A tryptophan on a short helix stands out in the site studied here, which also takes in a second tryptophan near the start of the chain and a strand bearing a phenylalanine and an arginine. The target is a Rhizobacter protein containing a proteinase inhibitor I42 (chagasin) domain, and the binder is an 88-residue minibinder. Every structure and every effect on binding described here is computed, not measured.

Target sequence: MTIISRAWRPLALCVPFVLLAACASGDKPKLPVAPATVEAPGKSAVTVTSANDGARVVVAQAQELRVELPNSAWSIAQNFEWSVVDLGPGVLVPTGSRFERTARDVNPLESDGTTVFRFRPQAPGAVTLKLALRRPHRLDAPLQAVSFDVTVK

Starting binder: SNRRELRRRYLRRLEEIFEDEEDAEAFADFIEELIDETEEEEGEEVQEVAIASRDGSVGVVFFHGNNVLGRAVFTPEQVEEIVEEFKQ

Folding the sequences together gives this model.
Amino acid sequence: MTIISRAWRPLALCVPFVLLAACASGDKPKLPVAPATVEAPGKSAVTVTSANDGARVVVAQAQELRVELPNSAWSIAQNFEWSVVDLGPGVLVPTGSRFERTARDVNPLESDGTTVFRFRPQAPGAVTLKLALRRPHRLDAPLQAVSFDVTVK
Amino acid sequence: SNRRELRRRYLRRLEEIFEDEEDAEAFADFIEELIDETEEEEGEEVQEVAIASRDGSVGVVFFHGNNVLGRAVFTPEQVEEIVEEFKQ
């Protein structure tokens, strides 16, 4: 049976009939719009996650801002990745991002990871930092988005 | 050895997804062919396979370290066709 040996091409085979989730998923998760403030006095970094969507974030000049966002095996399989939508001018400098797989022989069903974004203060001020889970080059069709109201002291 | 251990891990996850053990084994054989093809085309070893399932669809991701070497989502119809073909 020669068909089996050529049923799959790793690059082209299966990028997805099931793409349409952005519209059909219904409402985006709505986090409470609490004016919660995230700070980490005395630490080298302030860390936020998707649970802090919409929060005020206070970062000192000497601190790093870390944004840690989950990316499931399911969304990775569908070619979604986190990217910065809007950083704002002059207050933060991106210093890199990295996908970190969850250390995981213990996850019985899926192998997930976290995309970690890092920012360093450039000047005092306030910006809204926005990130979205979307396909490369399909920036207008996010599955999920987060924002943070960042104040650098 | 490394390939046998890798197969053991993703087969165990497939056995959680498929009710029929023969279906899980058939799909695992398909994944092994995908691994071979991916390693040949990319020139990198597949070190880990992640598998996720939603509503009968199966998603597969191949990793080398933190790098994704390949990814795909198979619809329920495709899953059925694959299983049928690989069970012979």

Each mutant is made from the current lead, the best design so far, and compared with it. Mutations are always in the binder.

## Mutant 1: Phe63 to Leu

Problem: Phe63, on the binder's second strand, packs against the target's Phe99 and Arg101. Does changing it to Leu cost any predicted binding?

Solution: Yes, a great deal is lost. No reliable complex emerges. Leucine is hydrophobic but has no flat ring, which probably matters beside an aromatic neighbour and arginine's planar tip.

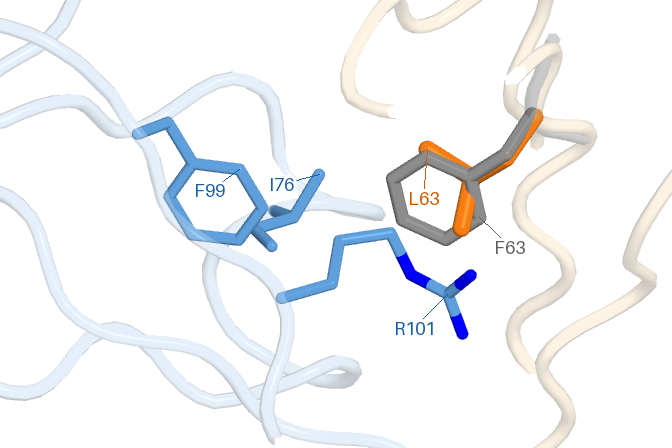
Phe63 to Leu, overlaid on the earlier pose, with the old side chain gray, the new one orange and the target's Ile76, Phe99 and Arg101 blue. Only one of the repeated predictions is pictured each time, with dashes for its possible hydrogen bonds; the discussion ignores those that don't recur across predictions.

## Mutant 2: Gly59 to Leu

Problem: Gly59, on the second strand, only grazes the target's Trp74 and Ala77. Indicate whether Leu raises, lowers or preserves predicted binding.

Solution: It lowers it sharply, and the binder finds no convincing placement. The target helix may lie too close to leave room for a bulky side chain.

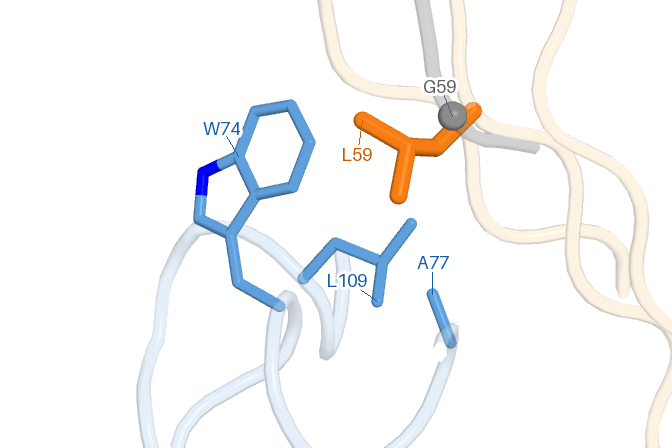
Gly59 to Leu, with the target's Trp74, Ala77 and Leu109.

## Mutant 3: Ala72 to Phe

Problem: Ala72, on the third strand, rests against the target's Trp8. What verdict would you give Phe here for predicted binding?

Solution: Strongly unfavourable. The position of the binder becomes uncertain. Aromatic rings can pair well, but this one may crowd a space that suits a methyl group.

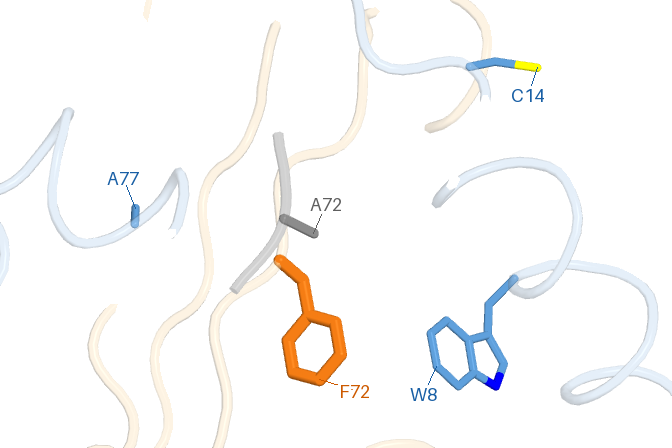
Ala72 to Phe, with the target's Trp8, Cys14 and Ala77.

## Mutant 4: Glu48 to Asp

Problem: Glu48, on the first strand, packs against the target's Arg101 and forms a salt bridge with it. What is the net effect of Asp on predicted binding?

Solution: A net gain, and this mutant becomes the current lead. Asp48 keeps the salt bridge while the binder shifts, and the binder's Arg13 leaves the target's Leu109. The shorter acid may hold the same charge pair with less flexibility, though the contacts alone do not explain the gain.

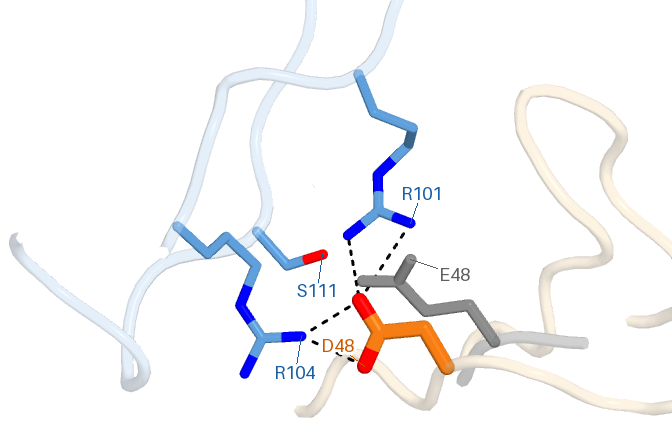
Glu48 to Asp, with the target's Arg101, Arg104 and Ser111.

## Mutant 5: Phe63 to Gln

Problem: In the current lead, which now carries Asp48, Phe63 still lies against the target's Phe99 and Arg101. Would one anticipate a drop in predicted binding with Gln?

Solution: Yes, binding is predicted to be much weaker. Gln63 only brushes the target's Arg101 and Pro108. The binder moves, gaining contacts with the target's Asn107, Pro108 and Glu110, but loses the Asp48 salt bridge and some packing on the target's Trp74 and Ile76. As with leucine, the missing ring is the likely cause.

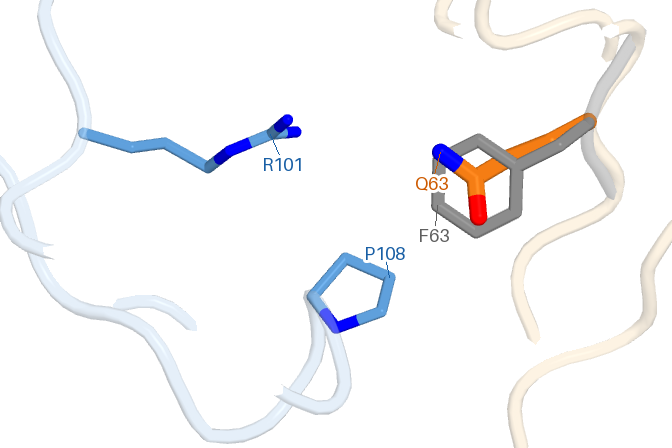
Phe63 to Gln, with the old binder overlaid on the new pose, beside the target's Arg101 and Pro108.

## Mutant 6: Val73 to Thr

Problem: The binder's Val73, on the third strand, packs against the target's Trp74, Ala77 and Gln78. Is the Thr mutant predicted to bind more tightly than the current lead?

Solution: No, predicted binding is essentially unchanged, and Val stays. Thr73 keeps the target's Ala77 and Gln78 but not Trp74, and in the shifted pose the binder's Leu34 and Ala72 leave the target's Trp8. Threonine's valine-like shape may be enough here.

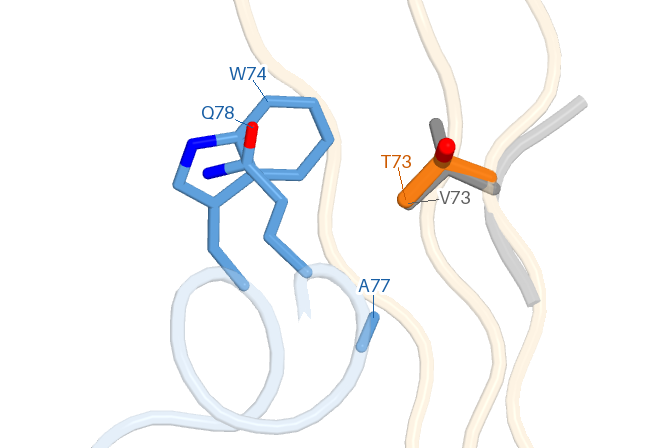
Val73 to Thr, with the target's Trp74, Ala77 and Gln78.

## Mutant 7: Val73 to Ile

Problem: Does replacing the same Val73, against the target's Trp74, Ala77 and Gln78, with Ile cost any predicted binding?

Solution: No cost; modelled binding holds, and the current lead stands. Ile73 contacts the target's Trp74 and Gln78, and a shift brings the binder's Val61 onto the target's Ala73. The position seems to tolerate side chains that branch close to the backbone, as Val, Thr and Ile all do.

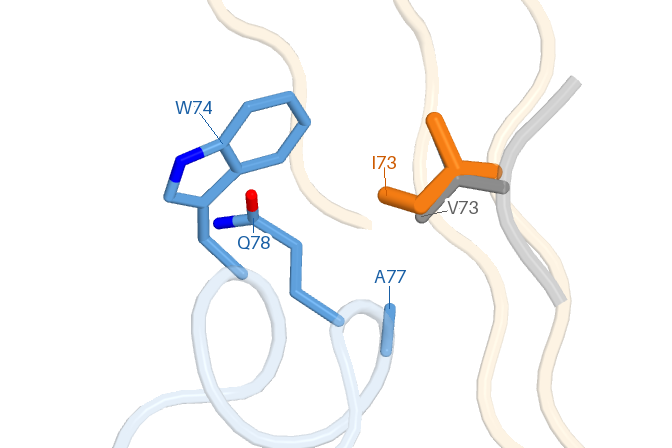
Val73 to Ile, with the target's Trp74, Ala77 and Gln78.

## Mutant 8: Ala72 to Pro

Problem: Ala72 touches the target's Trp8. Indicate whether Pro raises, lowers or preserves predicted binding.

Solution: It lowers it greatly, leaving no dependable pose. Proline lacks the backbone NH used in strand pairing and may distort the binder's sheet. Together with the Phe result, this suggests a need for a small residue compatible with a strand.

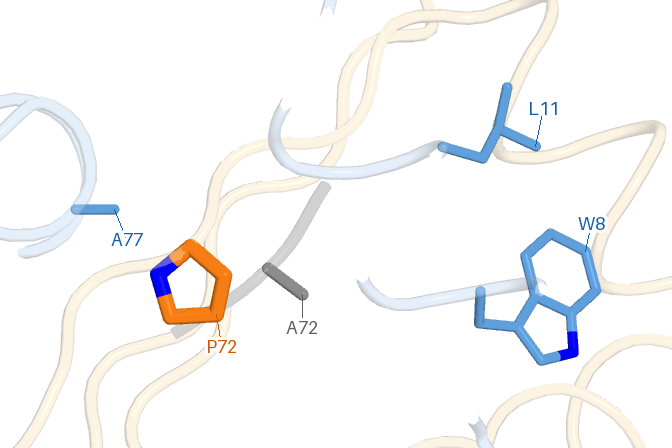
Ala72 to Pro, with the target's Trp8, Leu11 and Ala77.

## Mutant 9: Gly59 to Leu

Problem: Gly59 still makes only slight contact with the target's Trp74 and Ala77. What verdict would you give Leu for predicted binding with Asp48 present?

Solution: Strongly unfavourable again, with no reliable complex. Asp48 apparently does nothing to relieve the suspected crowding against the target helix.

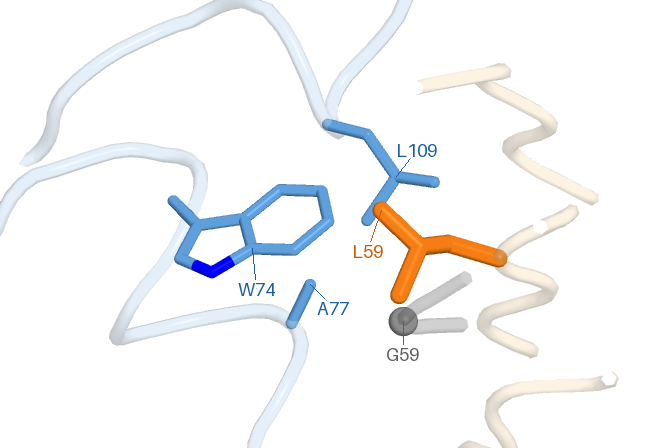
Gly59 to Leu, with the target's Trp74, Ala77 and Leu109.

## Mutant 10: Val61 to Phe

Problem: Val61, on the second strand, packs against the target's Ile76 and Ala77. What is the net effect of Phe on predicted binding?

Solution: A large net loss. The binder has no well-defined position. Valine probably already fills the space, so a ring would push sheet and helix apart.

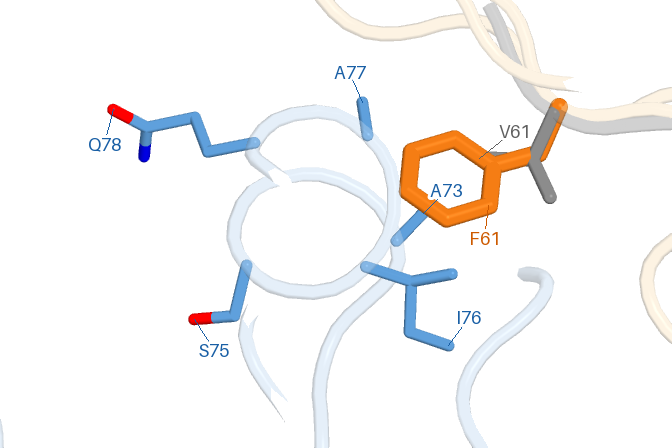
Val61 to Phe, overlaid on the earlier pose, with the target's Ala73, Ile76 and Ala77.

## Mutant 11: Arg71 to Asn

Problem: Arg71, on the third strand, packs against the target's Ile76, Ala77 and Asn79 and hydrogen bonds to that asparagine. Would one anticipate lower predicted binding with Asn?

Solution: No, comparable binding is predicted, and Arg is retained. In a shifted pose, Asn71 keeps the bond to the target's Asn79, packs on Ala77 and hydrogen bonds to the backbone of Ile76 and Ala77. Hydrogen bonding at this helix end seems to matter more than positive charge.

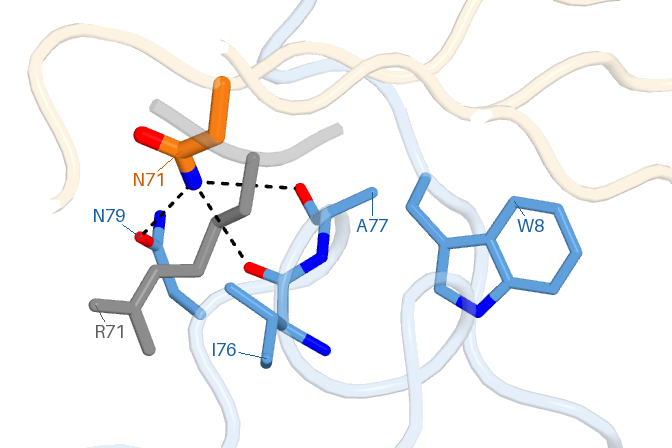
Arg71 to Asn, with the target's Ile76, Ala77 and Asn79.

## Mutant 12: Asp48 to Trp

Problem: Asp48 forms a salt bridge with the target's Arg101. Is the Trp mutant predicted to bind more tightly than the current lead?

Solution: No; predicted binding is far weaker, and no trustworthy pose appears. Tryptophan can stack on arginine, but here it removes the charge that Glu and Asp both supply and adds bulk. Either change could be responsible.

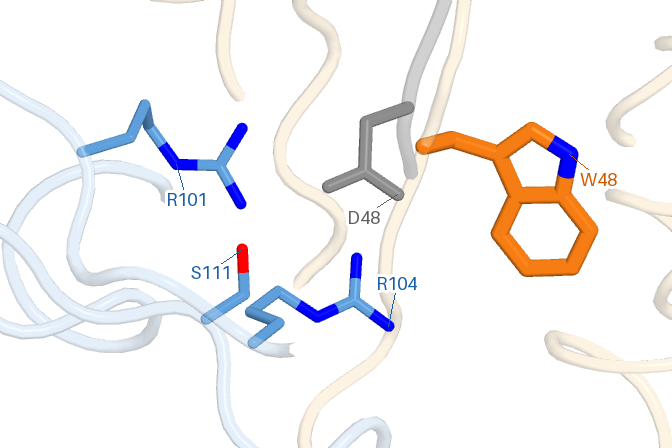
Asp48 to Trp, overlaid on the earlier pose, with the target's Arg101, Arg104 and Ser111.

## Mutant 13: Asn66 to Val

Problem: Asn66, in a binder loop, packs against the target's Phe99, Glu100 and Arg101 and hydrogen bonds to the Arg101 backbone. Does Val cost any predicted binding?

Solution: Yes, the loss is large. Val66 contacts the target's Arg98 instead, and the binder shifts, drawing its Leu34 and Ala72 off the target's Trp8. Valine's side chain cannot hydrogen bond, so the loop probably loses an anchor.

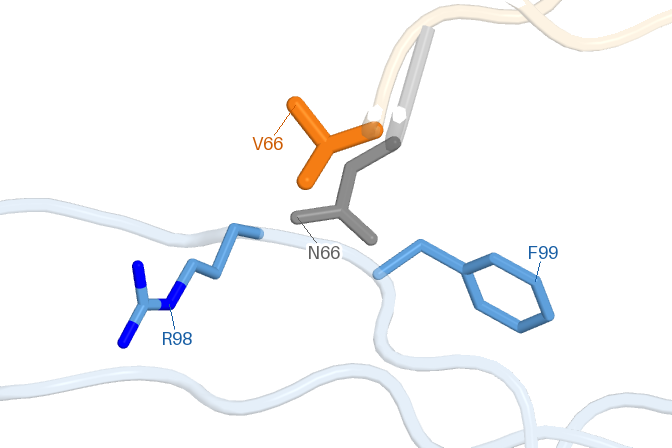
Asn66 to Val, with the old binder overlaid on the new pose, beside the target's Arg98 and Phe99.

## Mutant 14: Ala52 to Phe

Problem: Ala52, on the first strand, sits against the target's Ala73 and Trp74. Indicate whether Phe raises, lowers or preserves predicted binding.

Solution: It lowers it steeply. Phe52 keeps those neighbours and reaches the target's Ala77, but the pose changes and the binder's Val73 loses the target's Trp74. The ring may act as a wedge, adding local contact while spoiling the wider fit.

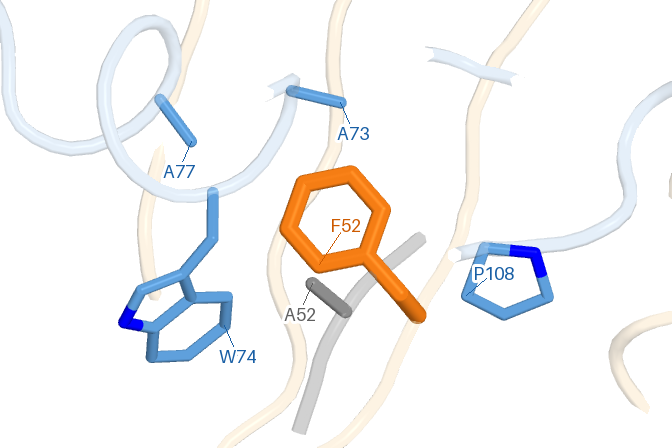
Ala52 to Phe, with the target's Ala73, Trp74 and Ala77.

## Mutant 15: Asn66 to Trp

Problem: Asn66 lies along the target's Phe99, Glu100 and Arg101, bonded to the backbone of the last. What verdict would you give Trp for predicted binding?

Solution: Unfavourable; computed binding goes down, though less than with Val. Trp66 packs on the target's Arg98 and Glu100 in a shifted pose. Its broad surface may partly compensate, but both replacements lose the backbone hydrogen bond, which points to that bond's importance.

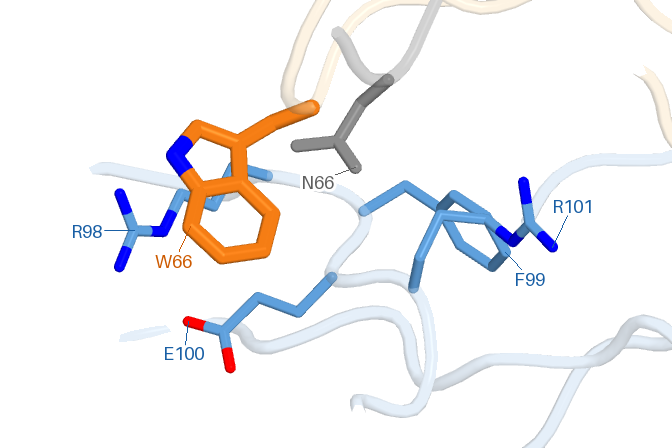
Asn66 to Trp, with the target's Arg98, Phe99, Glu100 and Arg101.

## Mutant 16: Phe63 to Tyr

Problem: Phe63 packs against the target's Phe99 and Arg101. What is the net effect of Tyr on predicted binding?

Solution: A net gain, making this the current lead, with both Asp48 and Tyr63. The pose shifts, and Tyr63 leaves the target's Phe99, stays on Arg101, and packs against and hydrogen bonds to Asp112. Tyrosine keeps the ring that Leu and Gln lack, and its hydroxyl probably supplies the improvement.

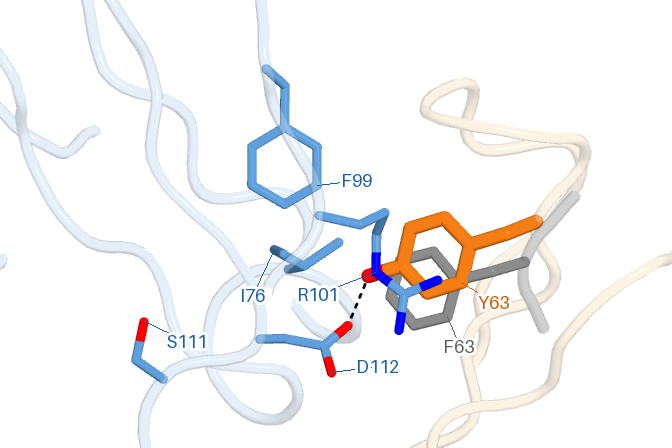
Phe63 to Tyr, with the target's Phe99, Arg101 and Asp112.

## Mutant 17: Thr75 to Glu

Problem: Thr75, in a binder loop, has no steady contact with the target. Would one anticipate a fall in predicted binding with Glu?

Solution: No, comparable binding is expected, and Thr stays. The pose shifts and Glu75 touches the target's Val18. A hydrophobic neighbour offers the acid no charge partner, which may be why the contact brings no benefit.

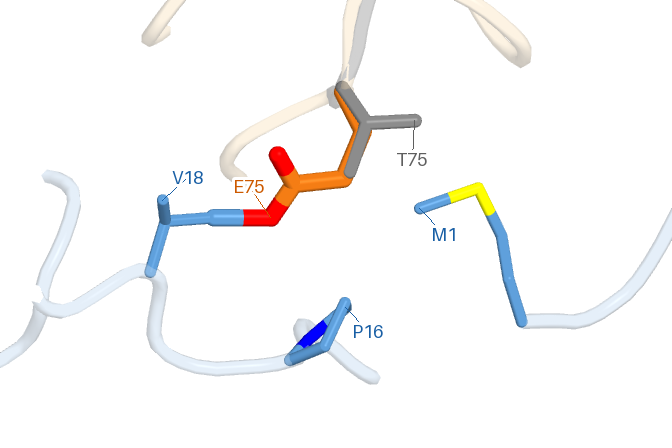
Thr75 to Glu, with the old binder overlaid on the new pose, beside the target's Met1, Pro16 and Val18.

## The design and its target

The best design is mutant 16, which carries Glu48 to Asp and Phe63 to Tyr. Its predicted binding is far better than that of the starting binder, and its interface is modelled with confidence.

Final binder: SNRRELRRRYLRRLEEIFEDEEDAEAFADFIEELIDETEEEEGEEVQDVAIASRDGSVGVVFYHGNNVLGRAVFTPEQVEEIVEEFKQ

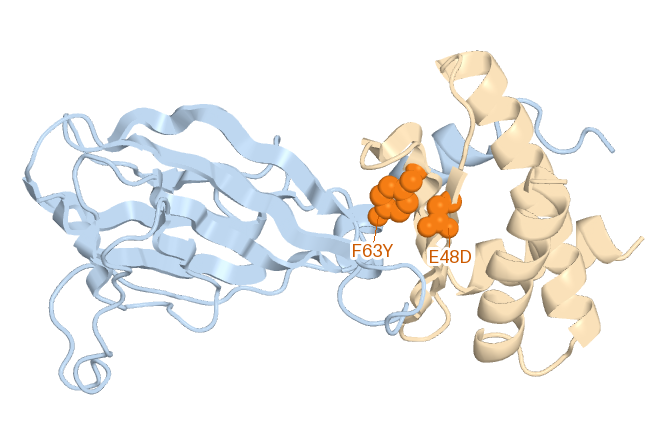
The final complex, with the target pale blue, the binder pale orange and the changed side chains, Asp48 and Tyr63, as orange spheres.

Around the target's Arg101, the predictions favor an acid at binder position 48, preferably Asp, and an aromatic ring at 63, preferably Tyr, which also bonds to the target's Asp112. They favor Asn at 66 for its hydrogen bond to the target backbone.

Against the target helix from Ala73 to Gln78, they favor keeping the binder's compact Ala52, Gly59 and Val61. Binder position 71 accepts Arg or Asn as a hydrogen-bonding partner, and 73 accepts Val, Thr or Ile. Near the target's Trp8, they favor keeping Ala at 72. In the final model, the binder's Leu34 and Phe62 also pack on that tryptophan and its Glu41 pairs with the target's Arg9, though these positions are untested.

The changes to avoid, according to the predictions, are added bulk at binder positions 52, 59, 61 and 72, proline at 72, and any swap that gives up the charge at 48, the ring at 63 or the hydrogen bond at 66.